# Reading a minibinder interface with ComEA

A proline sits at the start of a short helix in the target, a ComEA family DNA-binding protein from Bacillales, just after a glycine-rich loop. A similar loop lies nearby, with lysine and arginine side chains around the site. The starting design is a 94-residue minibinder that reaches this surface with two helices and the loop between them.

Target sequence: MTQNDDNNKSGHSKSLNSSSTNKVNINTASETELLKIPGVGPTKVREIIDYRQKNNTFHSIEDLKNIKGIGDKTFERIKEYVTT

Starting binder: SEMKEIVVNNRLGLLPNVADGEDSEEDVILDIMNLLDIAARDEGGDPDATTTEVIDRVIAAVEASGENVALNKRILRTAKRRQLARGRLRRLLQ

Here is the predicted structure of the unmutated complex.
């Protein structure tokens, strides 16, 4: 068992094809945590934060497709890294 | 720094968004530039050195992948040039 498992995603989980461990919660994650989602940069982080406030949070991960620049292909790549 | 590693991994994910036509090249360049700022602030030291190191690492990963190499290298080189120019301007205005 490693100490790095509990809160160090960047140092331990650099895999682009990781399983469902250490998913980022799109309703509660900090901006720094949201940046760990591949393909989600500072612009999309801002839009995710704004979406939380305007839409009474995300009700499912599919709501990410409401974010500009997150279409079907982008969503298919990131869906394994996120949760609600 | 931890942010440097996050930025390297995130850039690999941003580039397919352009190739897929779901994000514009310009918006991704701006996101890359802003990620470079975050990494430089987190690391400290010379922000231009951080920019160069991160971009070179991502270019190497793009070349190893073989996917959309010409497009992705153009995006990365443009982001590097604009970030370095932005850094020079910021220092002049300090």
């Amino acid at each position: 068992m490693t100490q790095n498992d509990d809160n160090n995603k960047s140092g331990h989980s650099k895999s682009l094809n990781s399983s469902s461990t250490n998913k980022v919660n799109i309703n509660t994650a900090s901006e720094t945590e949201l940046l760990k989602i591949p393909g989600v940069g500072p612009t999309k982080v801002r839009e995710i934060i704004d979406y939380r406030q305007k839409n009474n949070t995300f009700h499912s991960i599919e709501d990410l497709k409401n974010i500009k620049g997150i279409g079907d292909k982008t969503f298919e790549r990131i869906k394994e890294y996120v949760t609600t | 720094s931890e942010m440097k590693e996050i930025v390297v991994n995130n850039r690999l994910g941003l580039l397919p968004n352009v190739a897929d036509g779901e994000d514009s090249e310009e918006d991704v360049i701006l996101d890359i530039m802003n990620l470079l700022d975050i990494a430089a602030r987190d690391e400290g030291g010379d922000p231009d050195a951080t920019t160069t190191e991160v971009i070179d690492r991502v270019i190497a990963a793009v070349e190893a992948s073989g996917e959309n190499v010409a497009l992705n290298k153009r995006i990365l080189r443009t982001a590097k040039r604009r970030q370095l120019a932005r850094g020079r301007l910021r220092r002049l205005l300090q």

All structures and binding effects here are model predictions, so please don't take them for experimental results. Each mutant is built on the running best and compared with it.

## Around target P42 and K73

The first replacement is D31G, in binder helix 2. D31 rests against target G41, P42 and T43 and hydrogen-bonds to both the backbone and side chain of T43. I'd call D31G a predicted loser for binding the target. The model can no longer place the binder reliably. Aspartate suits the exposed backbone NH groups at the start of a helix, and glycine presumably forfeits that capping interaction.

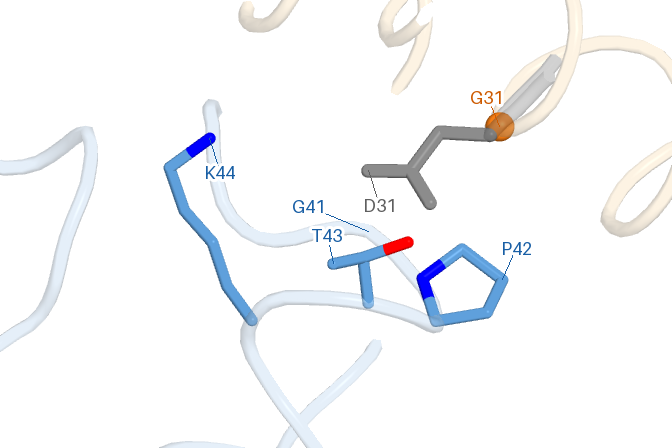
D31G beside target G41, P42, T43 and K44, with the old side chain in gray, the new one in orange and target residues in blue. Here and below, any dashes link polar atoms that lie close in one sampled model; the description keeps to bonds found in a majority of the models.

Next come G13I and D20G, together in binder helix 1. G13 grazes target P38 and G39, while D20 lies against target K73 and forms a salt bridge with R77. Honestly, this mutant looks like a big step backward in predicted binding. No dependable docking emerges. Isoleucine may crowd the target loop, and glycine gives up the salt bridge, but I can't apportion the blame.

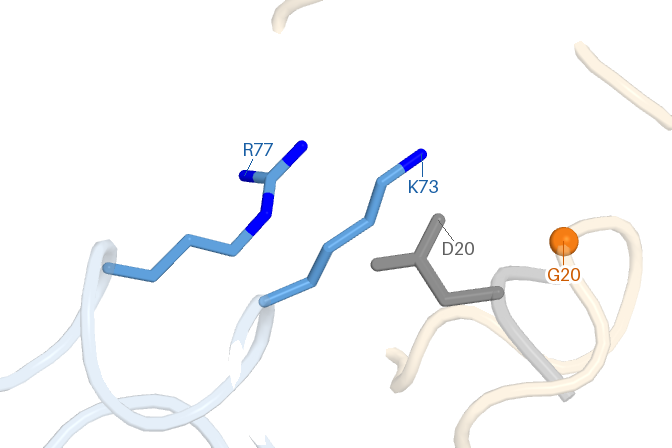
D20G with target K73 and R77.

V58A trims a binder helix 3 residue that has no consistent target contact. Per the model, V58A probably leaves recognition of the target intact. Alanine also stays clear of the target, which likely explains the indifference.

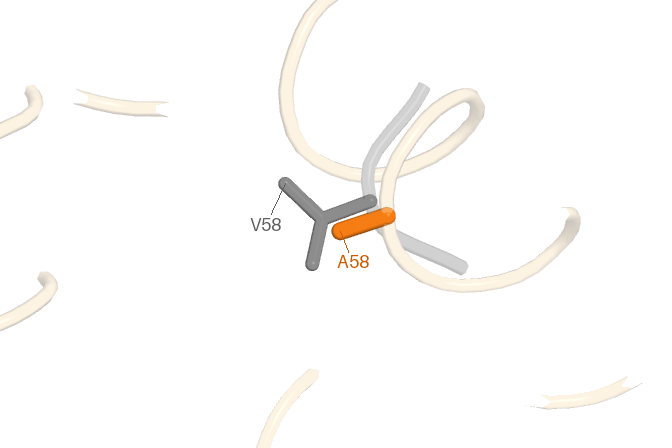
V58A, with no target residue near enough to draw.

D27G and D31H both alter binder helix 2. D27 has no regular partner on the target, whereas D31 holds the G41 to T43 stretch. Compared with the running best, the pair produces much looser predicted binding. The binder's placement becomes uncertain. Histidine is probably a poor substitute for the compact carboxylate, though the added glycine could also unsettle the helix.

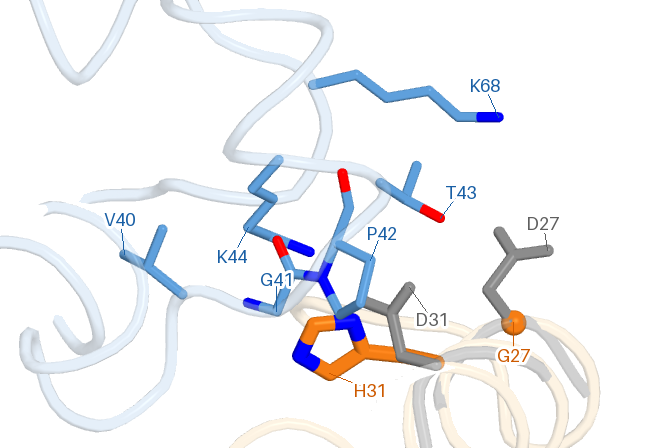
D31H and D27G laid onto the earlier pose, near target V40 through K44 and K68.

## Target K44 and R77, and the binder's supporting helix

The next mutant combines P16Q and D23E. Binder P16, in helix 1, leans on target R77, and D23, in the connecting loop, makes a salt bridge with target K44. This variant is predicted to engage the target more strongly than the running best does, and both replacements carry forward. Q16 and E23 keep the same partners, so the contacts don't explain the gain. Removing proline may regularize the helix, or glutamate may reach the lysine more comfortably.

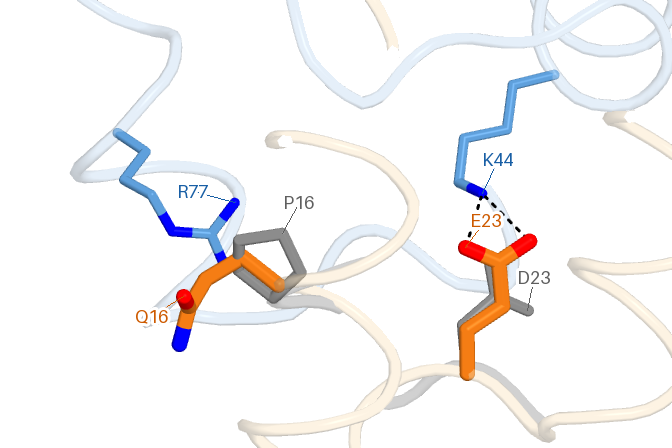
D23E and P16Q with target K44 and R77.

V54I enlarges a residue in binder helix 3 that makes no lasting target contact. Relative to the running best, V54I makes for a roughly equivalent binder in the model. Isoleucine doesn't engage the target either, and valine stays.

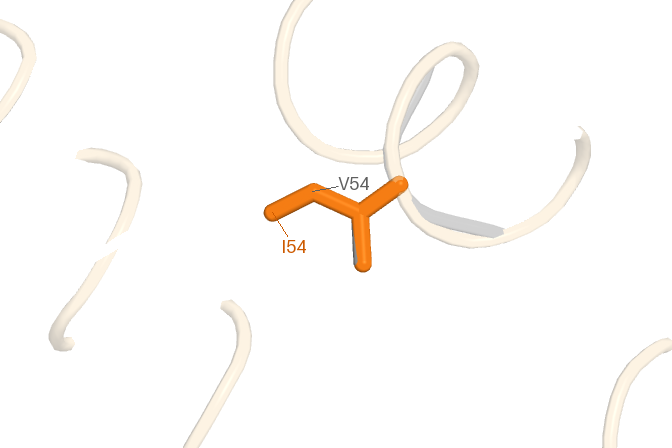
V54I, with the old binder laid onto the new pose and no target residue in range.

## The target K36 edge and the two glycine-rich loops

I6D arrives with N34D. Binder I6, in helix 1, nestles against target L35 and K36, and N34, in helix 2, touches target P42. I'd call this pair a predicted winner for binding, and both join the running best. D34 still meets P42, but D6 only brushes K36. Elsewhere, binder E2 loses its salt bridge to K36, and binder N10 now hydrogen-bonds to target G39 through its backbone instead of its side chain. Extra negative charge plausibly suits this basic surface, although this mutant can't separate the two replacements.

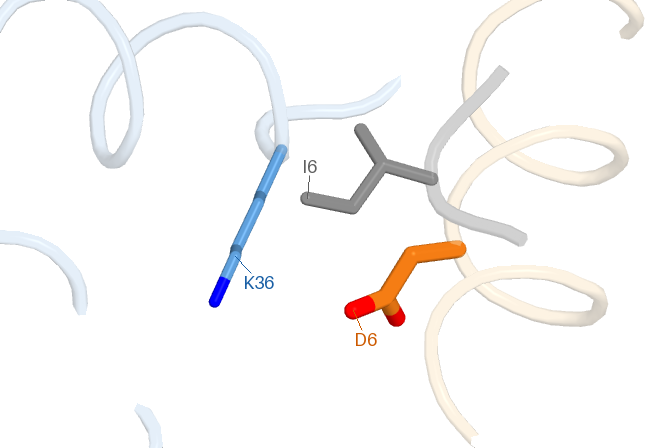
I6D beside target K36, with the old binder laid onto the new pose.

Now take Q16R with D20R. Both original binder residues contact target R77, with D20 supplying the salt bridge and also touching K73. Honestly, the double arginine mutant looks like a major step backward in the prediction. R16 has no stable contact, and R20 puts positive charge close to R77. Binder E22 also loses its hold on target G71 and its hydrogen bond to the D72 backbone. Repulsion is a likely contributor, and both mutants that remove D20 fare badly, though neither changes it alone.

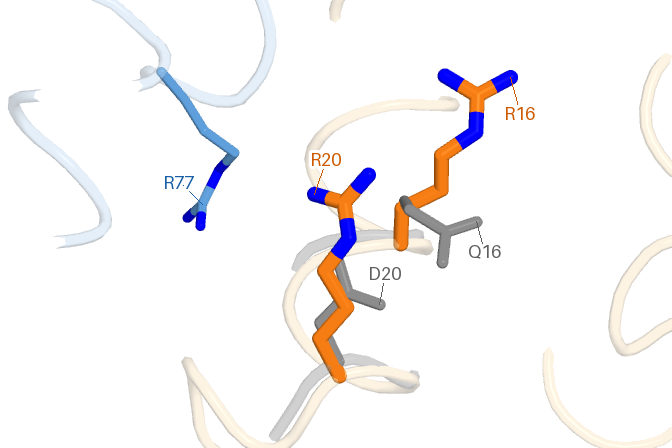
D20R and Q16R near target R77, with the old binder laid onto the new pose.

N17E is paired with D31H. Binder N17, in helix 1, links the two halves of the site, hydrogen-bonding to the target G39 backbone and to T74 and R77. D31 is the binder's cap on target T43. Per the model, this pair probably impairs recognition severely. There is no trustworthy complex to inspect. Asparagine can both donate and accept hydrogen bonds, whereas a carboxylate only accepts, but D31H could account for the loss by itself.

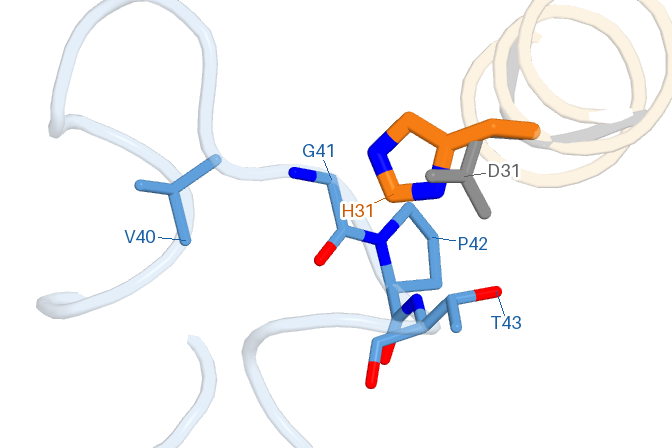
D31H laid onto the earlier pose, beside target V40, G41, P42 and T43.

N9P and E22D follow. Binder N9, in helix 1, just skims target P38. E22, in the binder loop, hydrogen-bonds to the target backbone from G71 through T74 and to the T74 side chain, while lying against G71 and K73. Compared with the running best, these replacements produce looser computed binding. P9 still skims P38. D22 keeps the bonds to K73 and T74 and touches G71 and T74, but loses the G71 and D72 backbone bonds. Aspartate may be too short to fill this phosphate-style pocket, and proline may also strain helix 1.

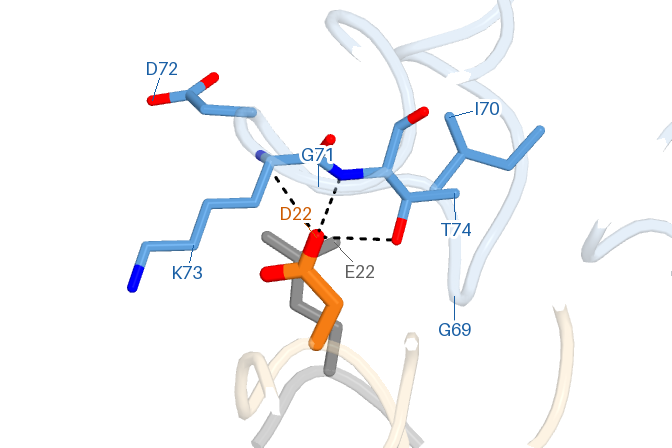
E22D against target G69, I70, G71, D72, K73 and T74.

## The start of binder helix 2 and the length of helix 1

E25P changes a residue at the beginning of binder helix 2 with no persistent target contact. The E25P variant is expected to engage the target more strongly than the running best does, so it is kept. Proline gains no contact either. It often fits a helix's first turn, and my guess is that it steadies the neighboring loop bearing binder E22 and E23.

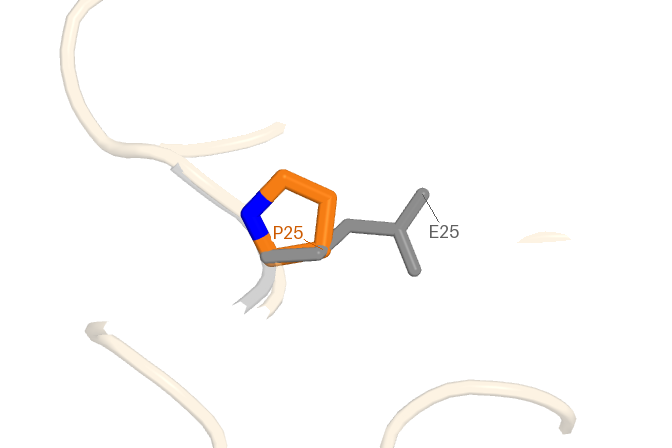
E25P, with the old binder laid onto the new pose and no target residue close enough to show.

D6I restores the original isoleucine where binder D6 lightly touches target K36. Relative to the running best, D6I makes for a much poorer predicted binder, so aspartate stays. Yet I6 again sits against target L35 and K36, binder E2 regains its K36 salt bridge, and binder M3 meets target T32. Those added contacts don't explain the drop. This single replacement does support a role for D6 in the earlier gain, perhaps through its charge near K36.

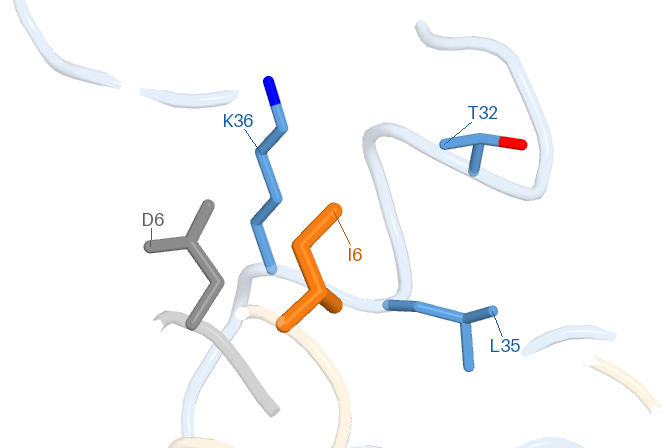
D6I with target T32, L35 and K36.

R11I replaces an arginine in binder helix 1 that has no sustained target contact. I'd call R11I a winner for modelled binding, and it enters the running best. I11 remains off the interface, while binder E2 recovers its salt bridge with target K36. Shedding a positive charge near a basic site could help, as could better packing within the binder.

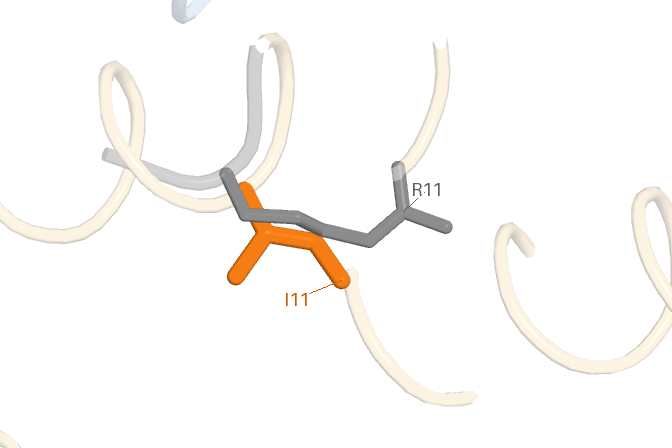
R11I, with the old binder laid onto the new pose and no target residue nearby.

## From the target G39 loop to the binder's N-terminal end

N17D comes with D31H. Binder N17 bridges target G39, T74 and R77, and D31 hydrogen-bonds to target T43. Honestly, this mutant looks like a large step backward for predicted binding. The model fails to settle on a convincing arrangement. Aspartate matches asparagine's size but lacks its donor group, which may matter at the G39 backbone. Since D31H accompanies both replacements of N17, that remains an inference.

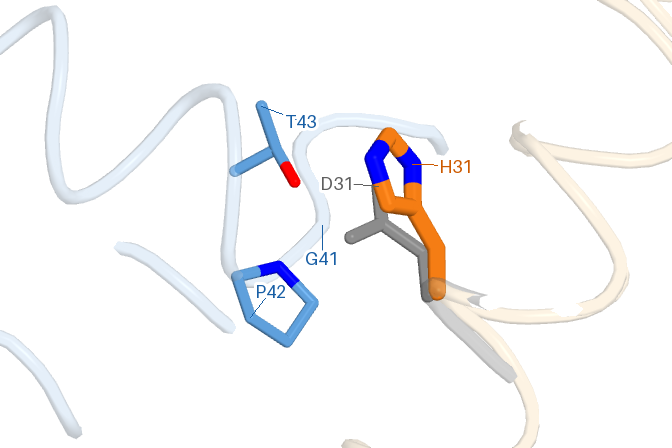
D31H laid onto the earlier pose, next to target G41, P42 and T43.

E2D shortens the binder helix 1 residue that salt-bridges to target K36. Per the model, E2D probably leaves recognition about where it was, and it isn't adopted. D2 has no reliable target contact, which suggests that this peripheral bridge contributes little.

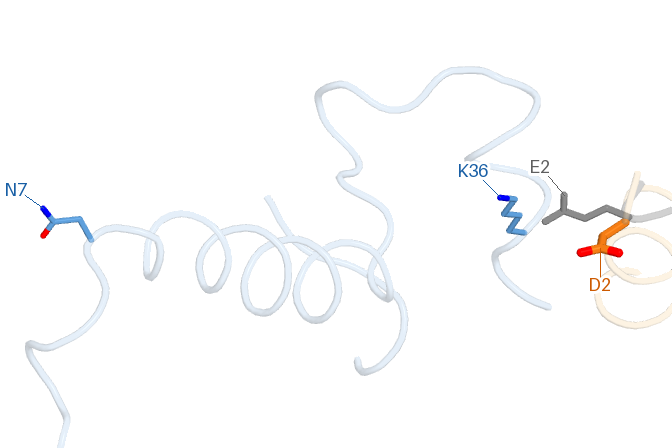
E2D with target N7 and K36.

E5S removes a charge from binder helix 1, at a position without a consistent target partner. Compared with the running best, E5S produces about equivalent predicted binding, and E5 stays. Serine finds no steady partner either, so apparently not every negative charge matters.

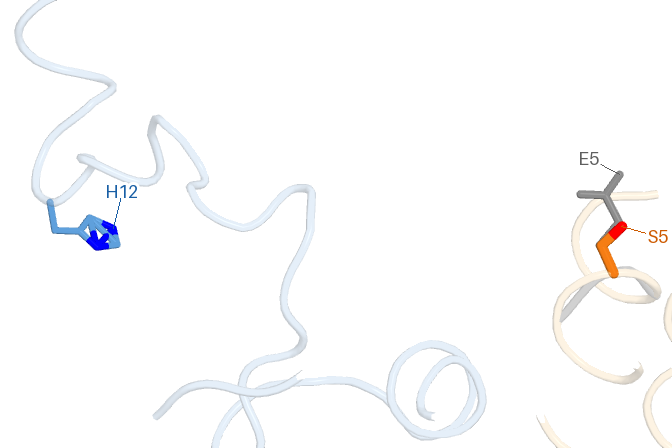
E5S with target H12.

## What this surface wants

The best design overall carries I6D, R11I, P16Q, D23E, E25P and N34D. Its predicted binding is far better than the starting design's, and its interface is modelled with confidence.

Final binder: SEMKEDVVNNILGLLQNVADGEESPEDVILDIMDLLDIAARDEGGDPDATTTEVIDRVIAAVEASGENVALNKRILRTAKRRQLARGRLRRLLQ

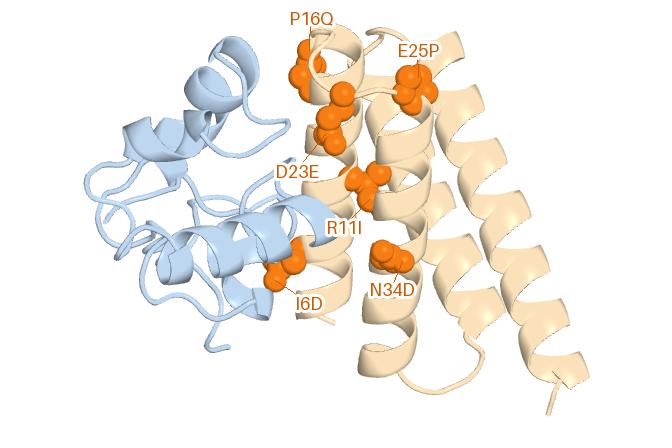
The final complex, with the target in pale blue, the binder in pale orange and side chains changed from the start as orange spheres.

The predictions favor a binder that offers carboxylates to exposed backbone, much as DNA offers phosphates. That means aspartate at binder 31 for target T43 and, less certainly, glutamate at 22 for the G71 to T74 pocket. They also favor acids facing the basic residues: binder D6 near target K36, D20 at R77 and E23 at K44.

Between these, the modelled interface uses amides, with binder N10 bonding to the backbone of target L35, I37, G39 and V40, and N17 bridging G39, T74 and R77. Binder L14 covers target G39, Q16 meets R77, and D34 and L35 rest on P42. N10, L14 and L35 are never varied, so their importance is untested. Away from the target, proline at binder 25 and isoleucine at 11 are preferred.

The predictions argue against losing D31 or putting isoleucine at binder 6. On the evidence of paired replacements only, I'd also avoid arginines facing target R77, an acid at binder 17, bulk at 13 and proline within helix 1.